Mutating a nanobody against a plasmid maintenance system killer protein

The target is a bacterial plasmid maintenance system killer protein: MIRSFADRDTERLWRRERVASIDPKVQKAAIWKLKMLDAAPTLDTLRVPPGNRLEALNGDREGQFSIRVNDQWRLCFIWNHGGVEDVELVDYH

The starting binder is a nanobody (VHH): QLQLVESGGGLVQAGGSMRLSCAASRNFRYLDVGWHRQAPGKQRELVAKIFRSSTEYADSVKGRFTISRDNTKNTVYLQMNSLKVEDTAVYYCAAYSVSILREYWGQGTQVTVSS

Predicted starting complex, target first:
């Protein structure tokens, strides 16, 4: 279950508001992935489908995980006791 | 590599107060961070830890010690009030990354409480 967002734009996507700075196809794909995060009972369930490419992050994001939205965009988050926190749609380009 | 450096230790009289600082070499806001202590002849024990806004304390320090975090300074603090002689120990800062299963430890700082 998603408990919090790290930025306003990601929260607005979750609320199904249009975010002008984000390509509508990316927004649609990100909403689908956000639904996966919200429904995930365990972190390991996010390894399926394999296109999620669940990854533990390093450096300044160490402690976070990500799943892929497309070749450019990822959702970064903290997994904390069965919940998903500080969800952020990030441009990995 | 994350490096942790403790400061603020020293000699203090019983009933006094002291604040320890743990400075990180990079952003560690998404890690569990805690203070541990080791008194002479004893095993190292958890004193306090913080993950985001959640805190946990050993029973022996509840109500006297407060852990806090300043992410803009990459620093975690331990405020120690009403110090007792039995609080005398080397205090270590530690950070734990659940995502990559790594532990990071500082060198420690001595706290000595005199009666």
């Amino acid at each position: 279950m998603i408990r919090s967002f790290a930025d306003r734009d990601t929260e607005r996507l979750w609320r199904r508001e249009r975010v002008a700075s984000i390509d509508p196809k990316v927004q649609k794909a990100a909403i689908w992935k956000l639904k996966m995060l919200d429904a995930a009972p365990t972190l390991d369930t996010l390894r399926v489908p394999p296109g999620n490419r669940l990854e533990a992050l390093n450096g300044d994001r160490e402690g976070q995980f990500s799943i892929r939205v497309n070749d450019q965009w990822r959702l970064c988050f903290i997994w904390n006791h069965g919940g998903v926190e500080d969800v952020e749609l990030v441009d990995y380009h | 590599q994350l490096q942790l450096v403790e400061s603020g230790g020293g000699l203090v009289q019983a009933g006094g107060s002291m604040r320890l600082s743990c400075a990180a070499s990079r952003n560690f806001r998404y890690l569990d961070v805690g203070w541990h202590r080791q008194a002479p002849g004893k095993q190292r024990e958890l004193v306090a830890k913080i993950f985001r806004s959640s805190t946990e304390y050993a029973d022996s320090v509840k109500g006297r010690f407060t852990i806090s975090r300043d992410n803009t300074k990459n620093t975690v603090y331990l405020q120690m009030n009403s110090l007792k002689v039995e609080d005398t120990a080397v205090y270590y800062c530690a950070a734990y990354s659940v995502s990559i299963l790594r532990e990071y430890w500082g060198q420690g700082t001595q706290v000595t409480v005199s009666s």

Residues are numbered sequentially along each chain, not by an antibody scheme. All structures and effects on binding are computed with a model, not measured.

The site combines a target loop, Ala56 to Gln64, with residues in and beside strands, including Phe65, Ile78, Asn80, Glu85 and Asp86. The binder's CDR1 and CDR3 meet the loop, surrounding target Glu62, while CDR2 faces the strands. Each variant is compared with the parent sequence, the best design so far.

Asp32Val, in CDR1, scores above the starting design and becomes the parent sequence. Neither side chain holds a steady contact with the target, so contacts do not explain the gain. Removing a charge here may help the binder's own loops settle.

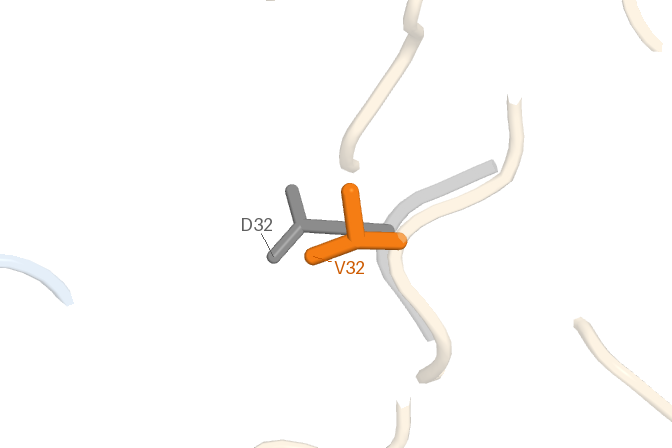
Asp32Val is shown with the old side chain gray and the new one orange; target residues, blue in close-ups, are too distant to appear. In every panel, a dashed line is a polar contact in that particular model; a bond that most other predictions lack is treated as absent in the text.

With Arg26His, in CDR1, predicted affinity falls. Arg26 forms a salt bridge with target Glu62 and lies against Gly59, hydrogen bonding to its backbone. The model cannot place the variant reliably, but histidine, shorter and mostly neutral, is probably a poor substitute beside a carboxylate.

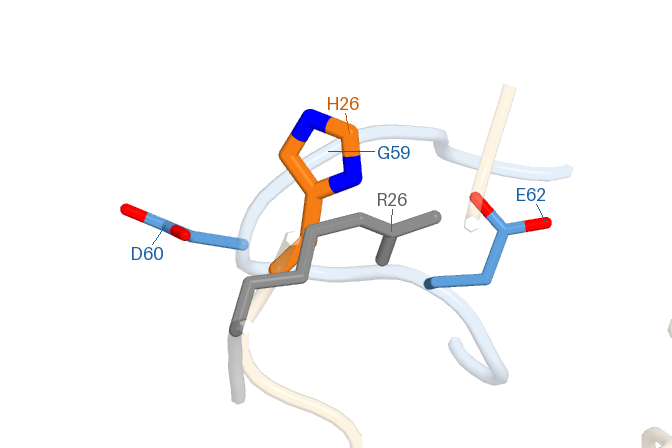
Arg26His is shown with target Gly59, Asp60 and Glu62.

Phe51Thr/Ser99His ranks far worse than the parent sequence. Phe51 in CDR2 only grazes target Ile78 and Asn80 at this stage, while Ser99 in CDR3 sits against target Gly63 and Phe65 and hydrogen bonds to the Gly63 backbone. The variant has no dependable pose, and the loss cannot be assigned to either mutation alone.

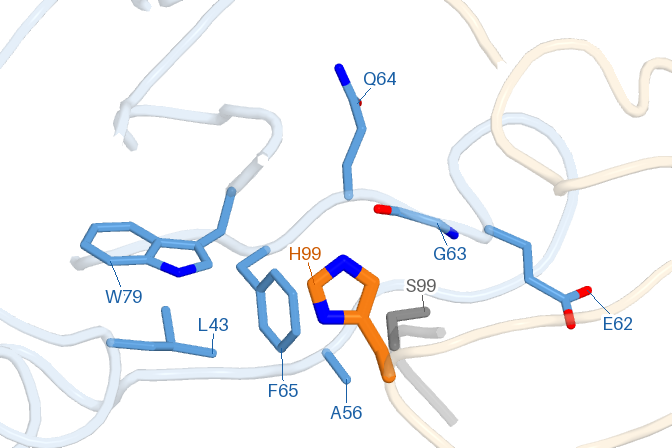
Ser99His is laid onto the parent's pose, among target residues including Ala56, Gly63 and Phe65.

Arg52Asn, in CDR2, improves predicted binding and is carried forward. Arginine forms salt bridges with target Glu85 and Asp86; asparagine instead hydrogen bonds to Glu85 and keeps the contact with Ile78. Binder Phe51 now rests on target Ile78 and Ser99 bonds to the target's Leu57 backbone, although CDR1 loses some contact with Gly59 and Asp60. A shorter side chain may allow a closer fit that outweighs the salt bridges.

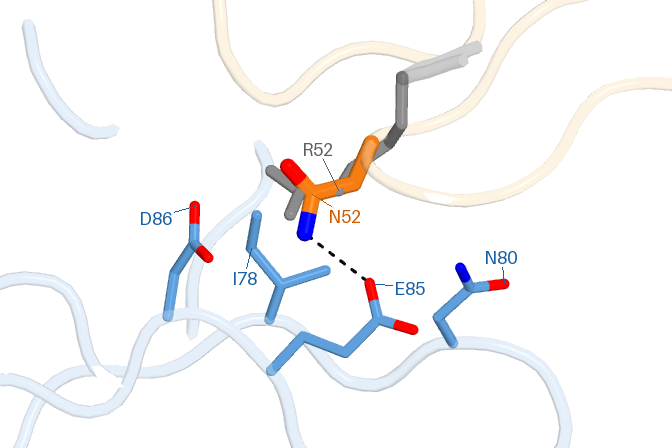
Arg52Asn is shown with target Ile78, Asn80, Glu85 and Asp86.

Ser99Tyr is much less likely to bind, by the model. The serine nestles among target Ala56, Gly63 and Phe65, hydrogen bonding to the backbones of Leu57 and Gly63. The tyrosine's placement is uncertain, but its ring is probably too large for this space.

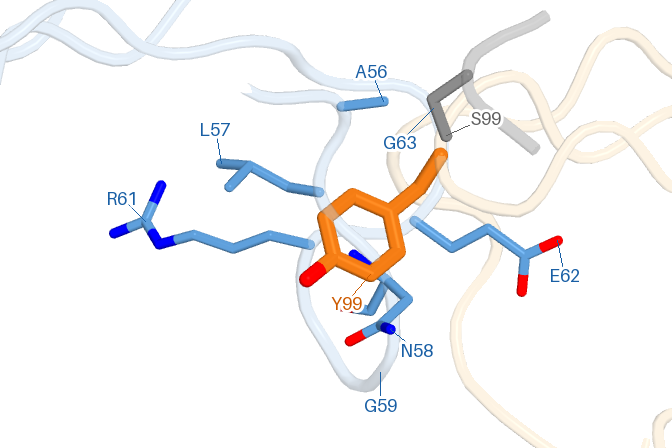
Ser99Tyr is laid onto the parent's pose, beside target loop residues including Ala56, Leu57 and Gly63.

Predicted affinity falls sharply with Phe51Ser. The phenyl ring lies on target Ile78 and Asn80, whereas serine makes no lasting contact. CDR1 regains contacts with target Gly59 and Asp60, but Ser99 loses those with Ala56 and Leu57. The ring appears to supply a broad packing surface that a small polar group cannot.

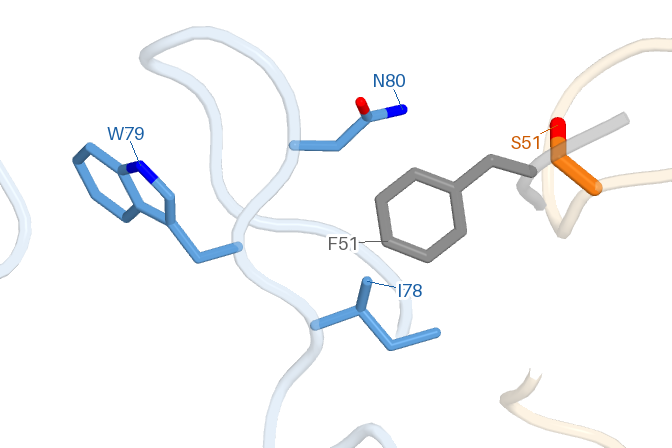
Phe51Ser is shown with target Ile78, Trp79 and Asn80.

Tyr30His, in CDR1, scores far below the parent sequence. Tyr30 spans both parts of the site, touching target Arg61, Gly63 and Gln64 in the loop and Ile78 in a strand. No trustworthy pose emerges for histidine, whose smaller, more polar ring may fail to bridge them.

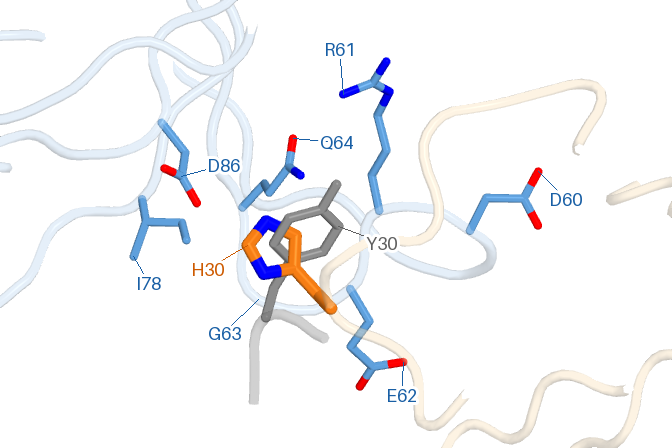
Tyr30His is shown among target residues including Arg61, Gly63, Gln64 and Ile78.

For Leu31Pro/Ser53Gly, predicted binding is greatly reduced. In the parent sequence, Leu31 in CDR1 leans on target Glu62, and Ser53 in CDR2 hydrogen bonds to target Glu85. Proline could distort CDR1 and glycine removes a hydroxyl, but the pose is uncertain and the two effects are not separated.

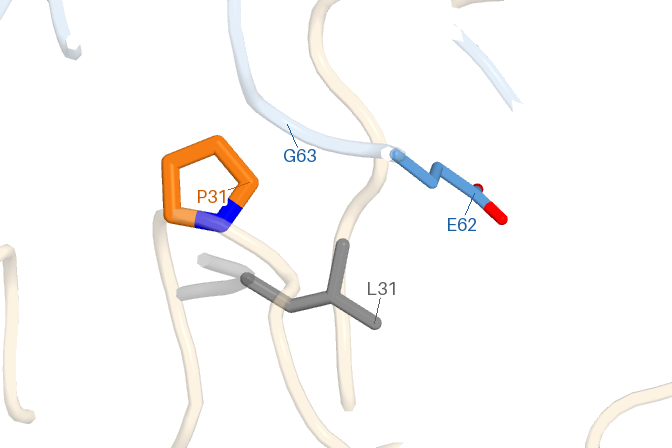
Leu31Pro is laid onto the parent's pose, next to target Glu62 and Gly63.

Asn52Gly/Ser54Thr ranks better, and both CDR2 mutations join the parent sequence. Gly52 gives up asparagine's hydrogen bond and only brushes target Ile78 and Glu85, while Thr54 keeps the hydrogen bond serine makes to target Asn80. The backbone of binder Ser53 gains a bond to Glu85. Glycine may let the main chain approach the target, though threonine could also contribute.

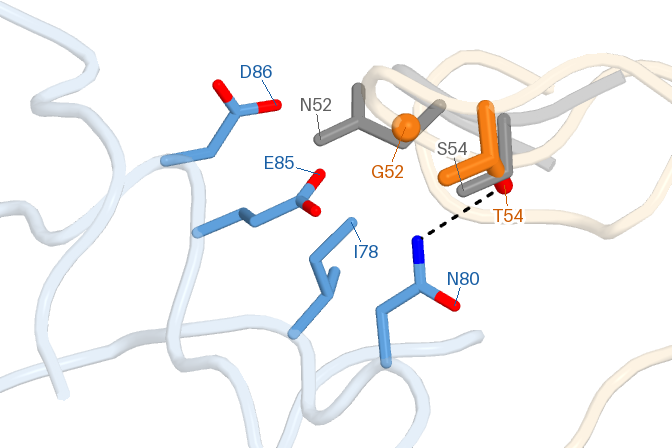
Asn52Gly/Ser54Thr is shown with target Ile78, Asn80, Glu85 and Asp86.

Ser53Arg lowers predicted affinity. Arginine keeps the backbone bond to target Glu85 but loses the side-chain one, reaching instead to touch and hydrogen bond with target Ser4. A nearby acid does not guarantee a salt bridge, and the new contact apparently does not repay the cost of fitting a long, flexible side chain.

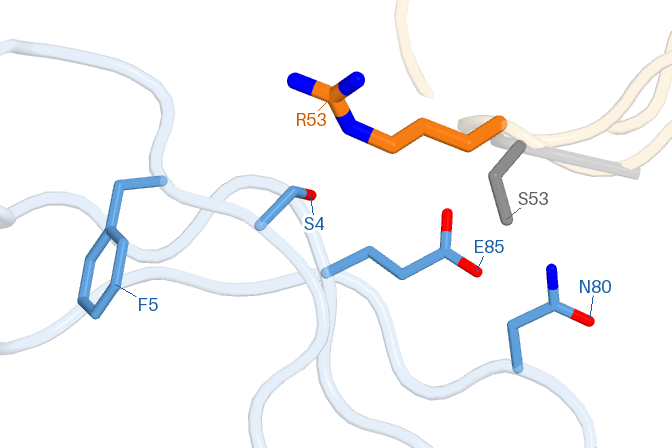
Ser53Arg is shown with target Ser4, Phe5, Asn80 and Glu85.

Ser53Gly/Ile100Thr leaves predicted binding about unchanged, and the parent sequence stays. Gly53 retains only the backbone bond to target Glu85. In CDR3, Thr100 touches target Glu62 as isoleucine does and adds a hydrogen bond to it, while binder Ser97 loses its own. The mutations may each be neutral, or may offset one another.

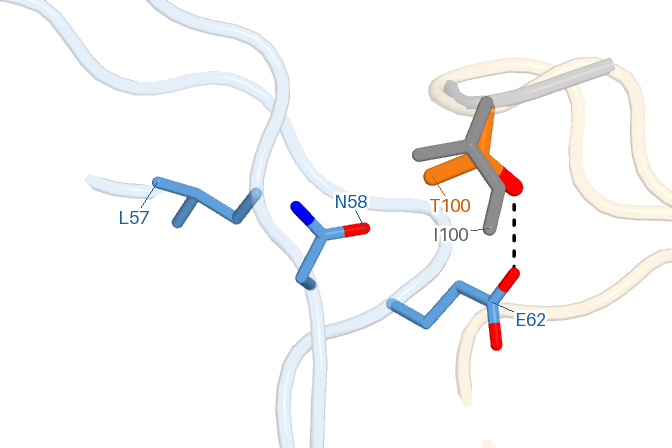
Ile100Thr is shown with target Leu57, Asn58 and Glu62.

Tyr104Arg, in CDR3, ranks far worse. Tyrosine both lies against target Glu62 and hydrogen bonds to it; arginine replaces these contacts with a salt bridge. This suggests that the ring's shape and the placement of its hydroxyl matter more here than opposite charge.

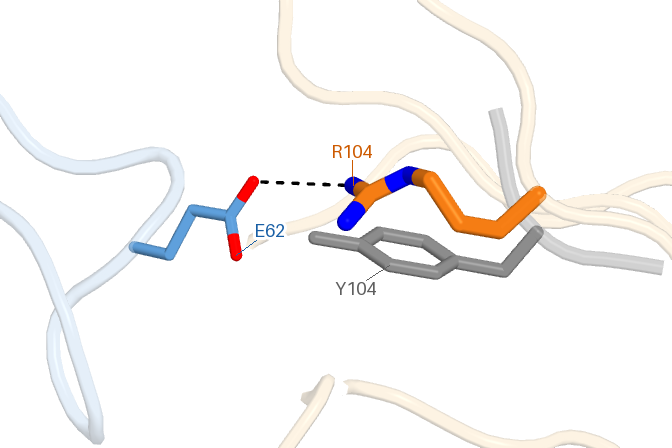
Tyr104Arg is shown with target Glu62.

Ser99Tyr, now made in the parent sequence carrying Gly52 and Thr54, again scores far below. The ring settles against target Leu43, Phe65 and Trp79, without serine's bonds to the loop backbone. Binder Ser97 and Ile100 lose hold of target Glu62, although CDR1 gains contacts with Gly59 and Asp60. The extra bulk seems to displace CDR3 from the loop.

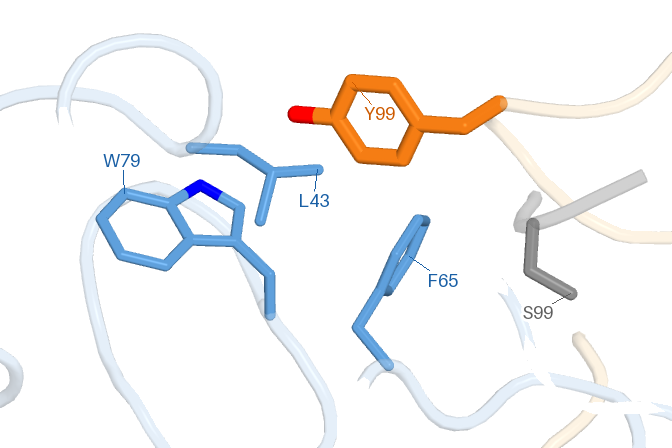
Ser99Tyr is shown with target Leu43, Phe65 and Trp79, with the parent laid onto the new pose.

Leu31Ile is less likely to bind, by the model. Both isomers touch target Glu62, but binder Tyr104 no longer packs against that residue. Branching closer to the backbone may disturb the arrangement of side chains around the glutamate.

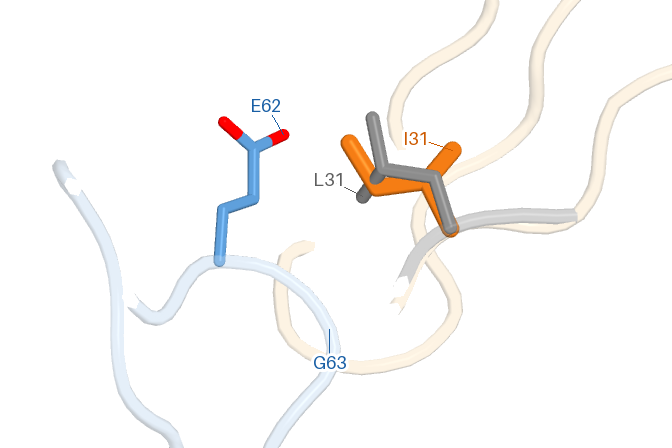
Leu31Ile is shown with target Glu62 and Gly63.

Phe51His reduces predicted binding. Histidine preserves the contacts with target Ile78 and Asn80, including a hydrogen bond from the binder backbone to Asn80, but loses the contact phenylalanine now makes with Trp79. The penalty is milder than with serine earlier, consistent with a preference for a large nonpolar ring.

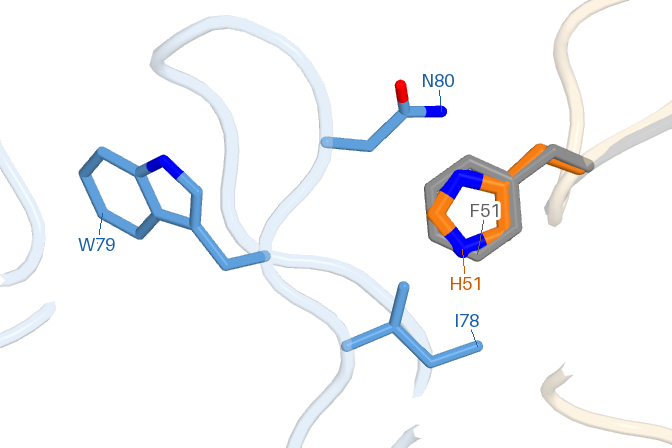
Phe51His is shown with target Ile78, Trp79 and Asn80.

With Arg29Thr/Val98Asp, predicted affinity falls steeply. Arg29 in CDR1 only skims target Ala6 and Asp86, as Val98 in CDR3 does Gly63 and Phe65, and the variant's pose is unresolved. Such light contacts do not explain the loss. Together the mutations make the binder more negative, which may suit this acidic site poorly.

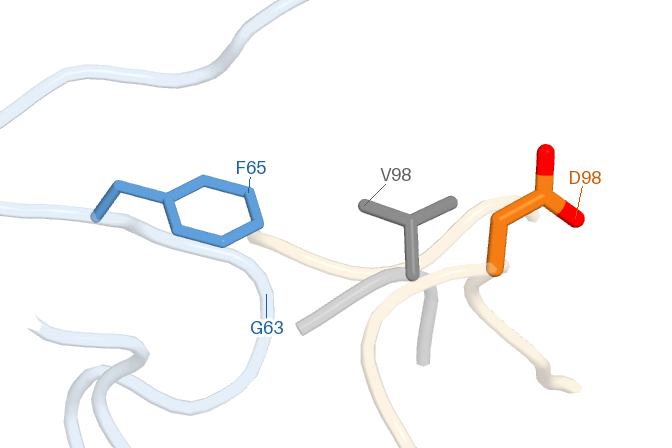
Val98Asp is laid onto the parent's pose, near target Gly63 and Phe65.

Leu31Tyr/Ser99Asn ranks much worse. Both mutations enlarge residues that meet the target loop, Leu31 at Glu62 and Ser99 at the Leu57 and Gly63 backbones. Crowding is plausible, but the model offers no reliable structure, and either mutation could be responsible.

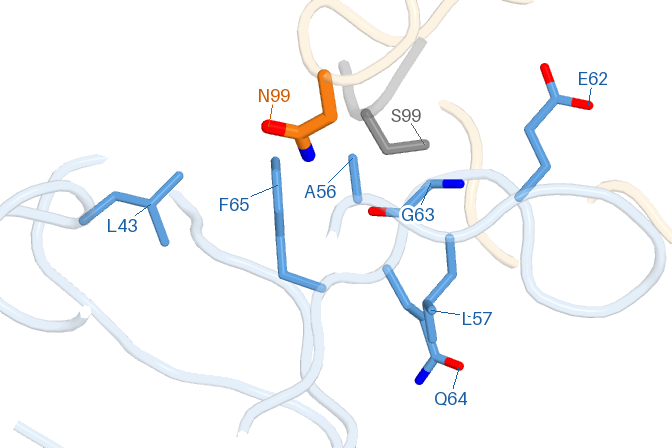
Ser99Asn is laid onto the parent's pose, among target residues including Ala56, Leu57, Gly63 and Phe65.

Tyr96Asp, in CDR3, scores below the parent sequence. Neither residue touches the target consistently, yet binder Ser99 loses its bond to the target's Leu57 backbone. Tyr96 may act indirectly by supporting the shape of CDR3.

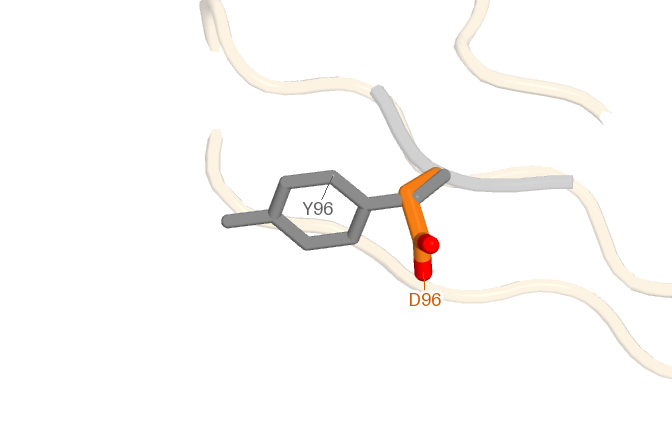
Tyr96Asp is shown with no target residue close enough to draw.

Predicted binding is reduced by Ile100Tyr. Tyrosine leaves target Glu62 to lie on Ala56 and Asn58 and hydrogen bond to the Ala56 backbone. Binder Arg102 gains a salt bridge to Glu62, and Asn27 packs against target Asp60. However, Ser99 loses its Ala56 contact and both bonds to the target backbone, which likely outweighs these additions.

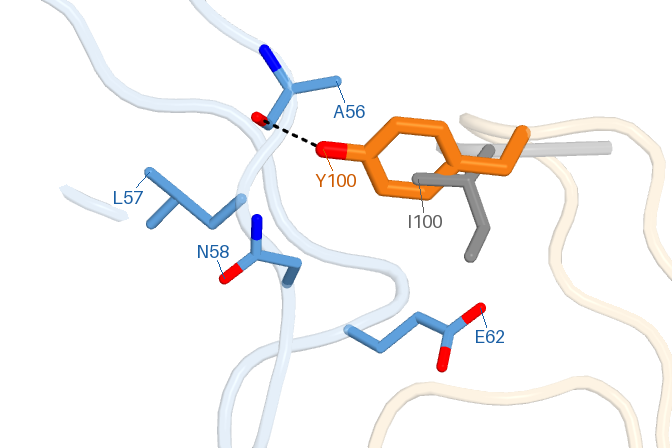
Ile100Tyr is shown with target Ala56, Leu57, Asn58 and Glu62.

The best design overall carries Asp32Val/Arg52Gly/Ser54Thr relative to the start: QLQLVESGGGLVQAGGSMRLSCAASRNFRYLVVGWHRQAPGKQRELVAKIFGSTTEYADSVKGRFTISRDNTKNTVYLQMNSLKVEDTAVYYCAAYSVSILREYWGQGTQVTVSS

It ranks far better than the starting design, and its predicted interface is moderately confident.

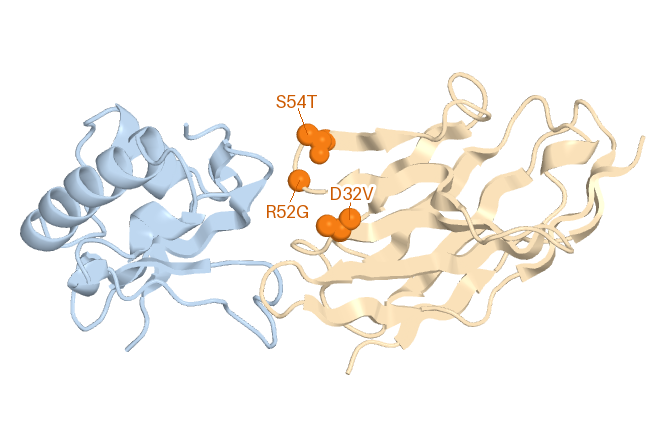
The final complex is shown with the target pale blue, the binder pale orange and the changes at positions 32, 52 and 54 as orange spheres.

The predictions favor a binder that holds the target's loop and strands together. At the loop, they favor a small hydroxyl side chain at binder position 99, bonding to the target backbone, and a close arrangement around target Glu62: positive Arg26, hydrogen bond donors Ser97 and Tyr104, and nonpolar Leu31 and Ile100. Threonine at 100 is tolerated alongside Gly53. Large aromatic rings suit position 30, which bridges loop and strand, and position 51, which covers target Ile78 to Asn80. Small residues at 52 to 54 suit hydrogen bonding to target Asn80 and Glu85, and valine is preferred over aspartate at 32.

The predictions disfavor bulk at 99 or 100, smaller residues at 30 or 51, reshaping Leu31, histidine at 26, aspartate at 96, and arginine at 52, 53 or 104. Although the site is acidic, close fit appears to count for more than added positive charge.